The starting design is a nanobody that meets its target, a bacterial retroviral-like aspartic protease, mainly through its CDR3 and CDR2 loops. All structures and binding effects here come from computer prediction, not from laboratory measurement.

Target sequence: MLVDGKEIQMGEIFERVRLVGSKGEVEVRALFDSGATYSFVRADVAEQVASVESLPEPMRFATANPNTPVEATKRIVCNFYIDGVRYSDEFLVLDETTEDLIIGAKTMQAWGIKLDLEREKVELTRRDYKLRLL

Starting nanobody: QVQLQESGGGSVQPGGSLTLSCAASGYTSNLVYMGWFRQAPGKENEGVAAILLKLGKTTYADSVKGRFTISRDNAKDTVYLRMNSLKPEDTAIYYCASTTIYSRYAEDYLYWGQGTQVTVSS

Residues are numbered sequentially along each chain, without an antibody numbering scheme. CDR3 lies along the target strand containing E27 and R29 and reaches the target's N-terminal loop, D4 to I8. CDR2 faces the target helix carrying D44 and Q48. Each round makes replacements in the nanobody and compares the result with the parent, the best design up to that point.

## Round 1

Problem: What do Y102F and D108V, both in CDR3, do to the starting design?

Solution: The variant is predicted to bind far more weakly, and is discarded. Y102 rests on target V26, V28 and V45, while D108 forms salt bridges with target R16 and R29. Phenylalanine keeps the ring but valine loses the charge, making D108V the likelier, though unproven, cause.

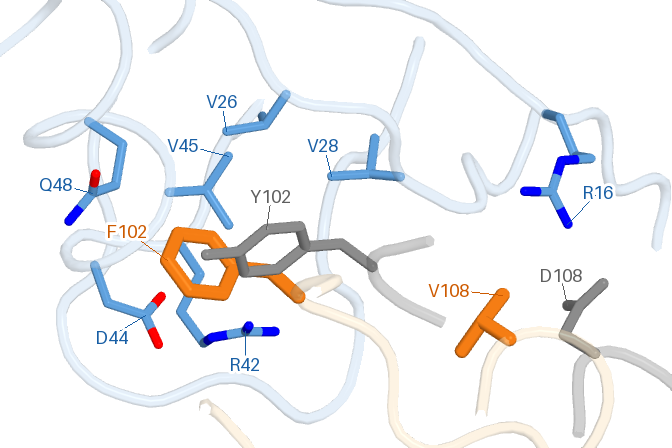
Y102F and D108V near target R16, V26, V28 and V45, with old side chains gray, new ones orange and target residues blue. Here and below, any dashes link polar atoms that lie close in one sampled model; only those that persist from model to model count as bonds in the text.

## Round 2

Problem: How does the parent respond to L55M and T59H in CDR2 with I101R in CDR3?

Solution: The set is predicted to diminish binding sharply. L55 and T59 only graze the target, whereas I101 lies against target R16 and E27. An arginine there might be repelled by R16, but the three effects cannot be separated.

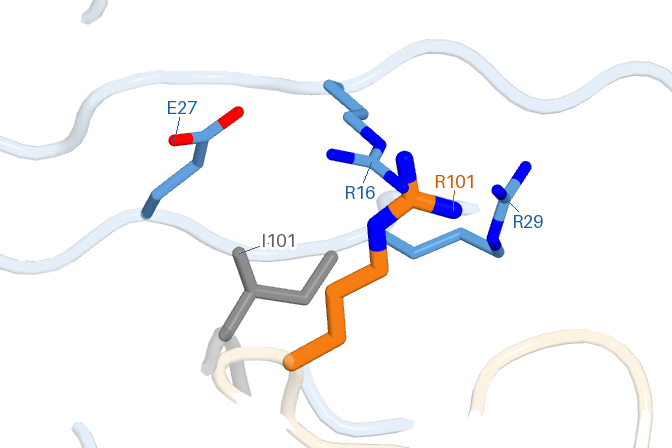
I101R, overlaid on the parent's pose, with target R16, E27 and R29.

## Round 3

Problem: What happens with Y33N in CDR1?

Solution: This single replacement is predicted to be very damaging, leaving no reliable binding pose. Y33 hydrogen-bonds to target R42. Asparagine can also form hydrogen bonds, but is probably too short to reach.

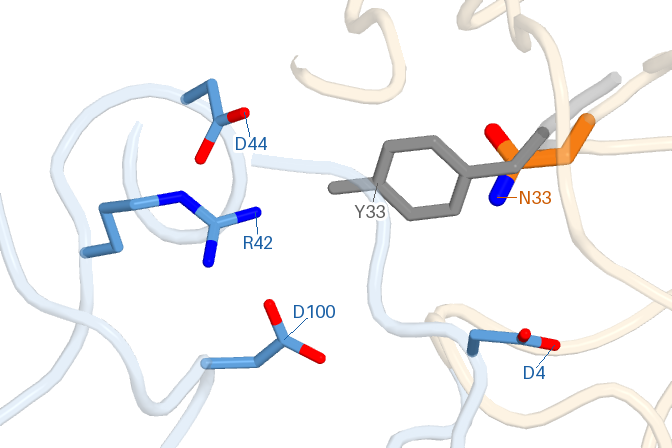
Y33N with target D4, R42, D44 and D100.

## Round 4

Problem: What is the effect of A50R in CDR2?

Solution: It is predicted to boost binding, and the variant becomes the parent. Alanine hardly reaches target V3, while arginine lies against target D4 and forms a salt bridge with it. The nanobody's R104 gives up its own bridge to D4, but F37 gains contact with target D4, and Y102 with target D100. These gains apparently outweigh placing a positive charge near target R42.

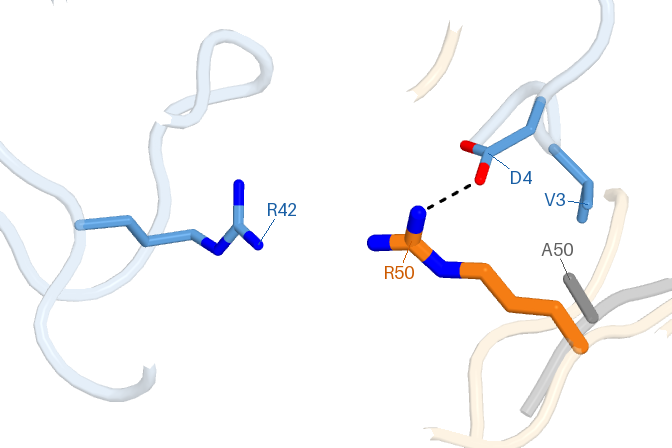
A50R with target V3, D4 and R42.

## Round 5

Problem: How does A106L in CDR3 affect the new parent?

Solution: It is predicted to be tolerated, with binding essentially unchanged, so the parent stays. Both residues touch target G5 and share a backbone hydrogen bond with target K6. That bond needs no particular side chain, and leucine finds no additional partner.

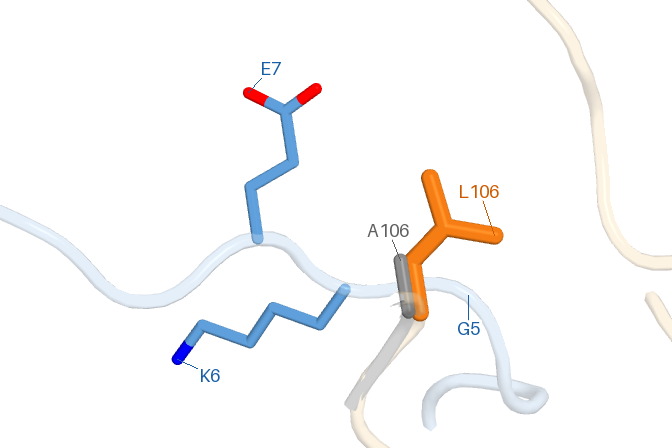
A106L with target G5, K6 and E7.

## Round 6

Problem: What comes of S103K in CDR3?

Solution: The design is predicted to bind much more weakly. S103 only brushes target D4, R29 and D100. Lysine might seem suited to the two acids, but no dependable pose emerges. Crowding or repulsion from R29 is possible, though the contacts do not settle it.

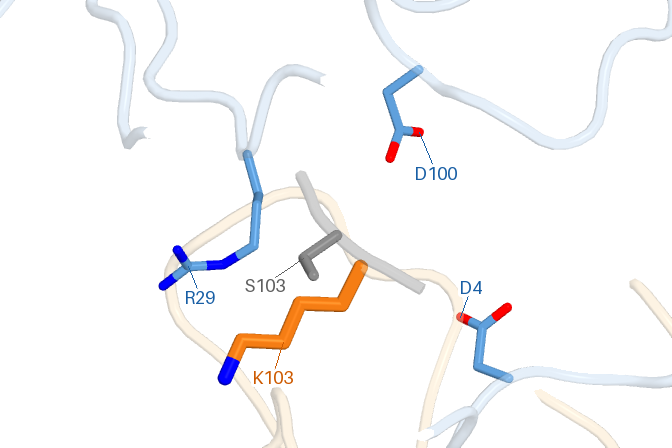
S103K, overlaid on the parent's pose, with target D4, R29 and D100.

## Round 7

Problem: How do I101N, E107W and D108Q fare together in CDR3?

Solution: They are predicted to be severely damaging. In the parent, E107 and D108 both form salt bridges with target R29, and E107 also touches target I8. The variant removes both charges and puts a polar group where I101 meets target R16 and E27. Any of these changes could contribute.

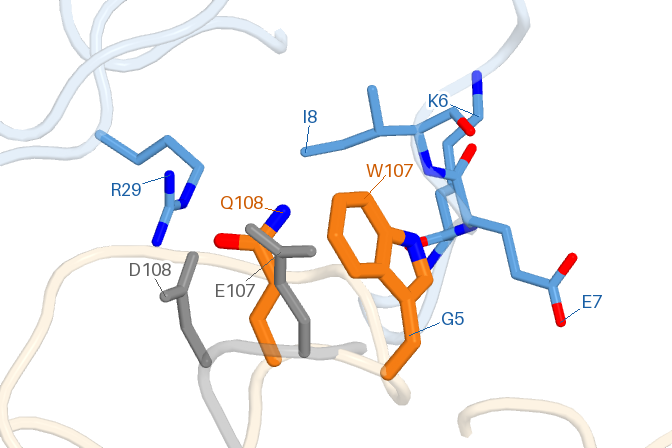
E107W and D108Q, overlaid on the parent's pose, with target K6, I8 and R29.

## Round 8

Problem: What if Y102F is paired with E107Q?

Solution: The pair is predicted to be advantageous, and both replacements carry forward. F102 keeps the tyrosine's contacts, including backbone hydrogen bonds with target E27 and R29, and adds target Q48. Q107 loses the salt bridge to R29 and only skims the surface. Elsewhere, K54 loses its hydrogen bond to target Q48, and Y105 its packing against target E99.

The mostly valine patch may suit a ring without a hydroxyl, but neither replacement can be credited alone. The result also adds suspicion to D108V in round 1, although the parent differs.

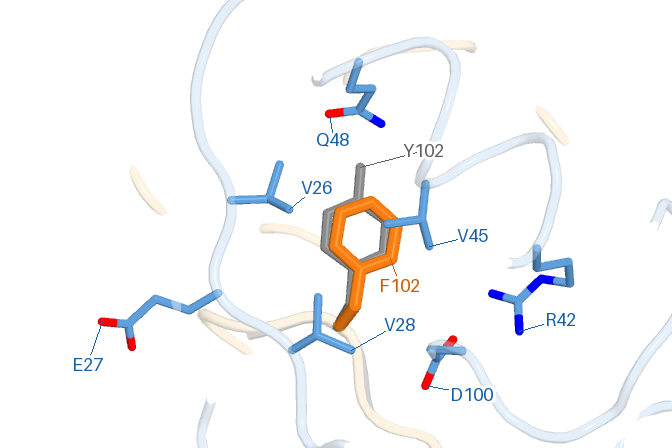
Y102F with target V26, V28, V45, Q48 and D100.

## Round 9

Problem: What does L52M in CDR2 do?

Solution: It is predicted to diminish binding greatly, despite being chemically conservative. L52 sits against target D44. Its branched shape may fit better than a flexible methionine, but this contact hardly explains so large an effect.

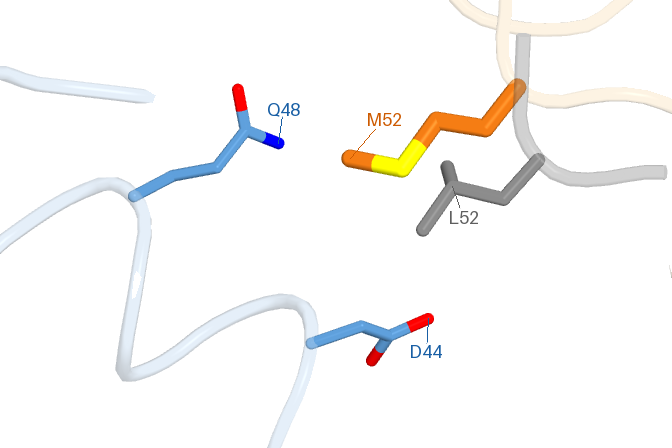
L52M with target D44 and Q48.

## Round 10

Problem: What follows from T58P in CDR2 with F102I and A106L in CDR3?

Solution: This variant is predicted to bind more tightly and takes over as the parent. I102 retains the backbone bonds to target E27 and R29 and the contacts with V28 and D100, but leaves V26, V45 and Q48. L106 repeats alanine's contacts, and residue 58 has no lasting target contact before or after. The nanobody's A61 now meets target V3, while R104 gains packing and a backbone bond with target K6 and loses a salt bridge to target E99.

Proline may stiffen its segment, and isoleucine suits strand-like backbones, so a subtle reseating is plausible. A106L was neutral in an earlier parent, but the source of the gain is not isolated.

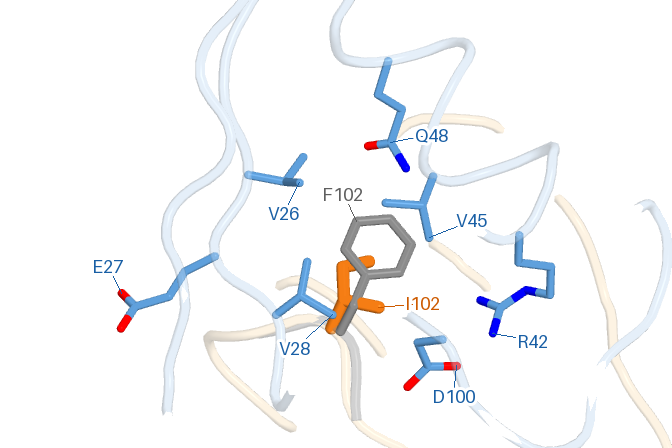
F102I with target V26, E27, V28, V45 and D100.

## Round 11

Problem: How does the design respond to Y105G in CDR3?

Solution: The replacement is predicted to be highly damaging. Y105 nestles among target K6, E7, I8, F14 and R29 and hydrogen-bonds to target E99. Glycine has no side chain to do either job and may also loosen the loop.

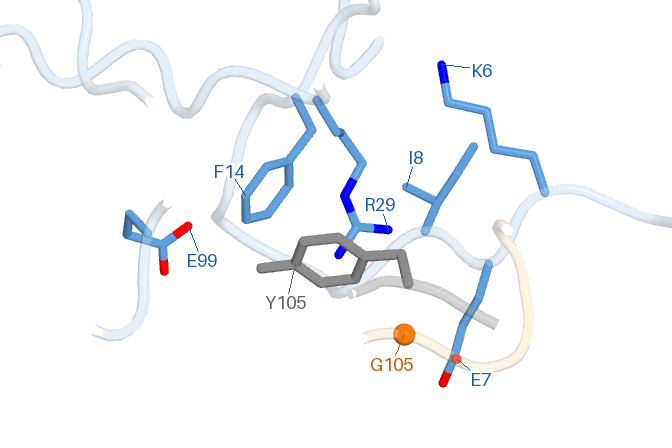
Y105G with target K6, I8, F14, R29 and E99.

## Round 12

Problem: What about S103A in CDR3?

Solution: Alanine here is predicted to diminish binding steeply, which serine's faint contacts with target D4, R29 and D100 do not explain. Since lysine also fares badly, size alone is an unlikely reason. The serine hydroxyl may help hold the loop's shape.

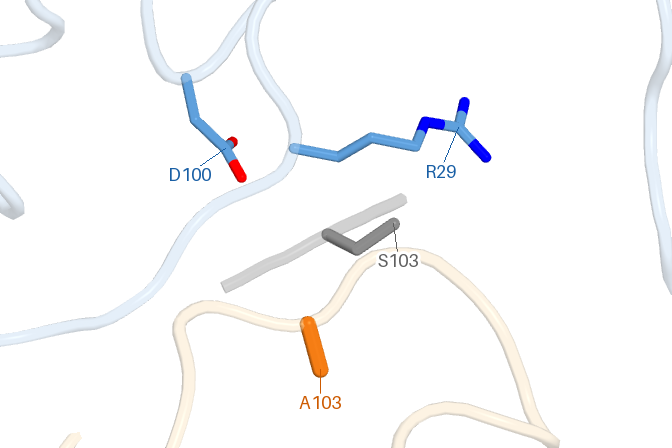
S103A with target R29 and D100.

## Round 13

Problem: What results from Y33K, L55H and D108W, one in each CDR?

Solution: The variant is predicted to bind far more weakly. Lysine replaces Y33's hydrogen bond to target R42 with a like charge, histidine alters L55's packing against target E47 and Q48, and tryptophan cannot keep D108's salt bridge to target R29. Round 3 makes Y33K a suspect, without clearing the others.

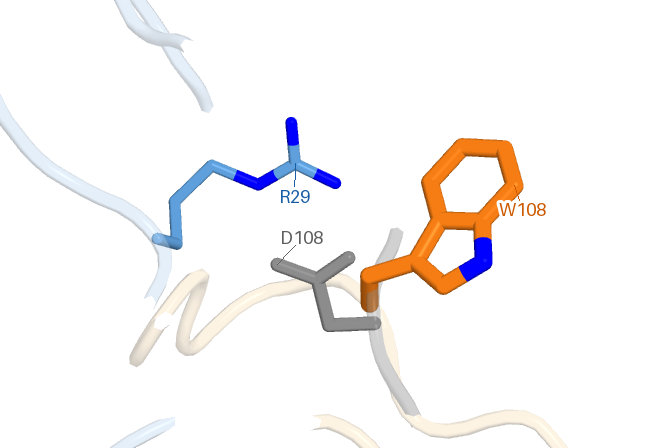
D108W, overlaid on the parent's pose, with target R29.

## Round 14

Problem: How do I101R, Y105K and L106R affect CDR3?

Solution: Together they are predicted to be strongly damaging. I101 lies by target R16, Y105 by target K6 and R29, and L106 by target G5 and K6. Adding positive charges along this basic surface probably causes repulsion, and the tyrosine ring is lost as well.

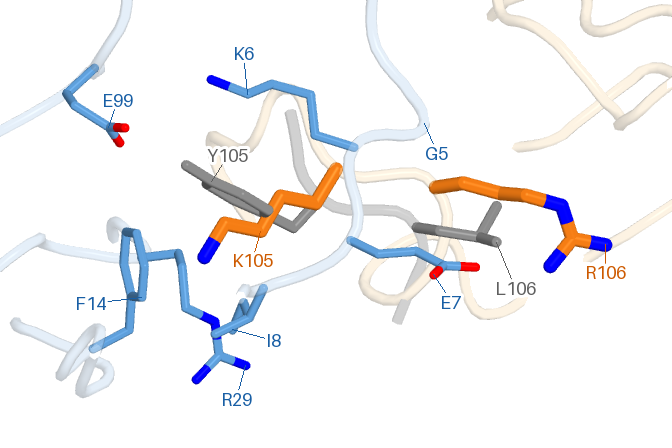
Y105K and L106R, overlaid on the parent's pose, with target K6, I8, F14 and R29.

## Round 15

Problem: What do R50H in CDR2 and R104Q and Y109K in CDR3 bring?

Solution: They are predicted to diminish binding drastically. R50 forms a salt bridge with target D4, and Y109 hydrogen-bonds to the same residue. R104 forms a salt bridge with target D100 and hydrogen-bonds to the backbone of target T97 and T98. Shorter, largely uncharged histidine and glutamine probably cannot sustain this network, though the individual costs are unknown.

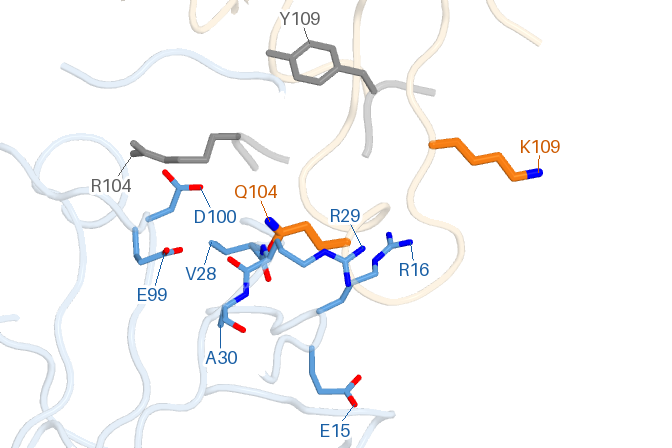
R104Q and Y109K, overlaid on the parent's pose, with target R16, R29, E99 and D100.

## Round 16

Problem: What is the outcome of I101S, I102Y and Y109W in CDR3?

Solution: This design is predicted to bind much more weakly, so the parent stands. Serine offers less surface than I101 to target R16 and E27, and tryptophan lacks the hydroxyl with which Y109 probably bonds to target D4. Tyrosine at 102 fits against target V28 in earlier parents, so the other two replacements seem likelier causes.

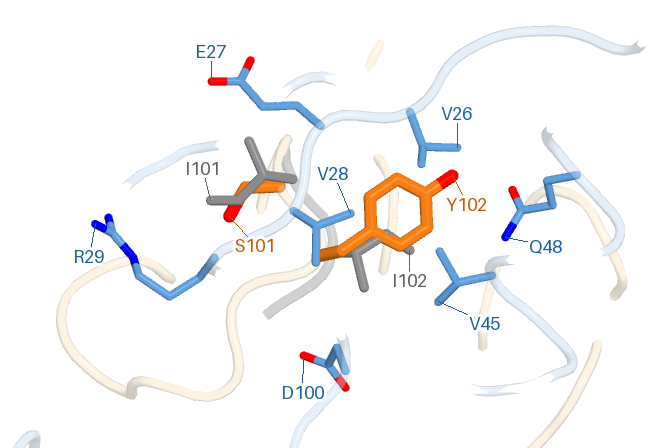
I102Y and I101S, overlaid on the parent's pose, with target E27, V28, R29 and D100.

## What the predictions favor

The best design comes from round 10 and carries A50R, T58P, Y102I, A106L and E107Q. It has a confidently modelled interface and is predicted to bind far more tightly than the start.

Final nanobody: QVQLQESGGGSVQPGGSLTLSCAASGYTSNLVYMGWFRQAPGKENEGVARILLKLGKPTYADSVKGRFTISRDNAKDTVYLRMNSLKPEDTAIYYCASTTIISRYLQDYLYWGQGTQVTVSS

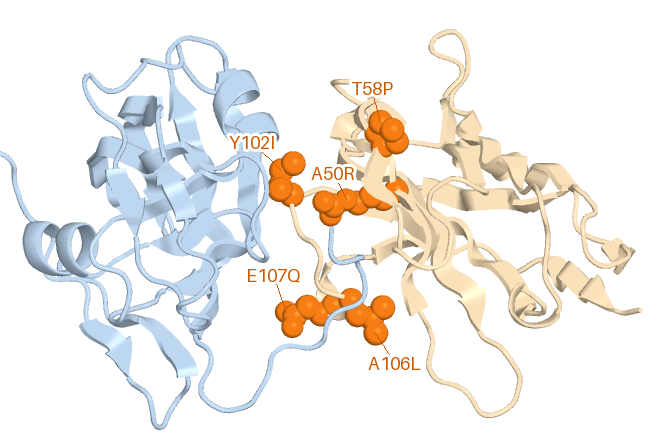
The final complex, with the target pale blue, the nanobody pale orange and side chains that differ from the start as orange spheres.

The predictions favor a CDR3 that pairs its backbone with target E27 and R29 on one side and G5 and K6 on the other. Nanobody position 102 accepts an aromatic or branched hydrophobic residue against target V28, and 106 takes alanine or leucine.

Single replacements support arginine at 50 for target D4, tyrosine at 33 for target R42, tyrosine at 105 for the pocket around target I8 and F14, leucine at 52, and serine at 103. Evidence for keeping I101, R104, D108 and Y109 is less direct, since they change only in combinations. Of the nanobody's two acids facing target R29, D108 appears worth keeping, while E107 can become glutamine.

The predictions argue against trimming the anchoring tyrosines, adding positive charge beside target K6, R16 and R29, and assuming that a lightly touching residue or a conservative replacement is safe.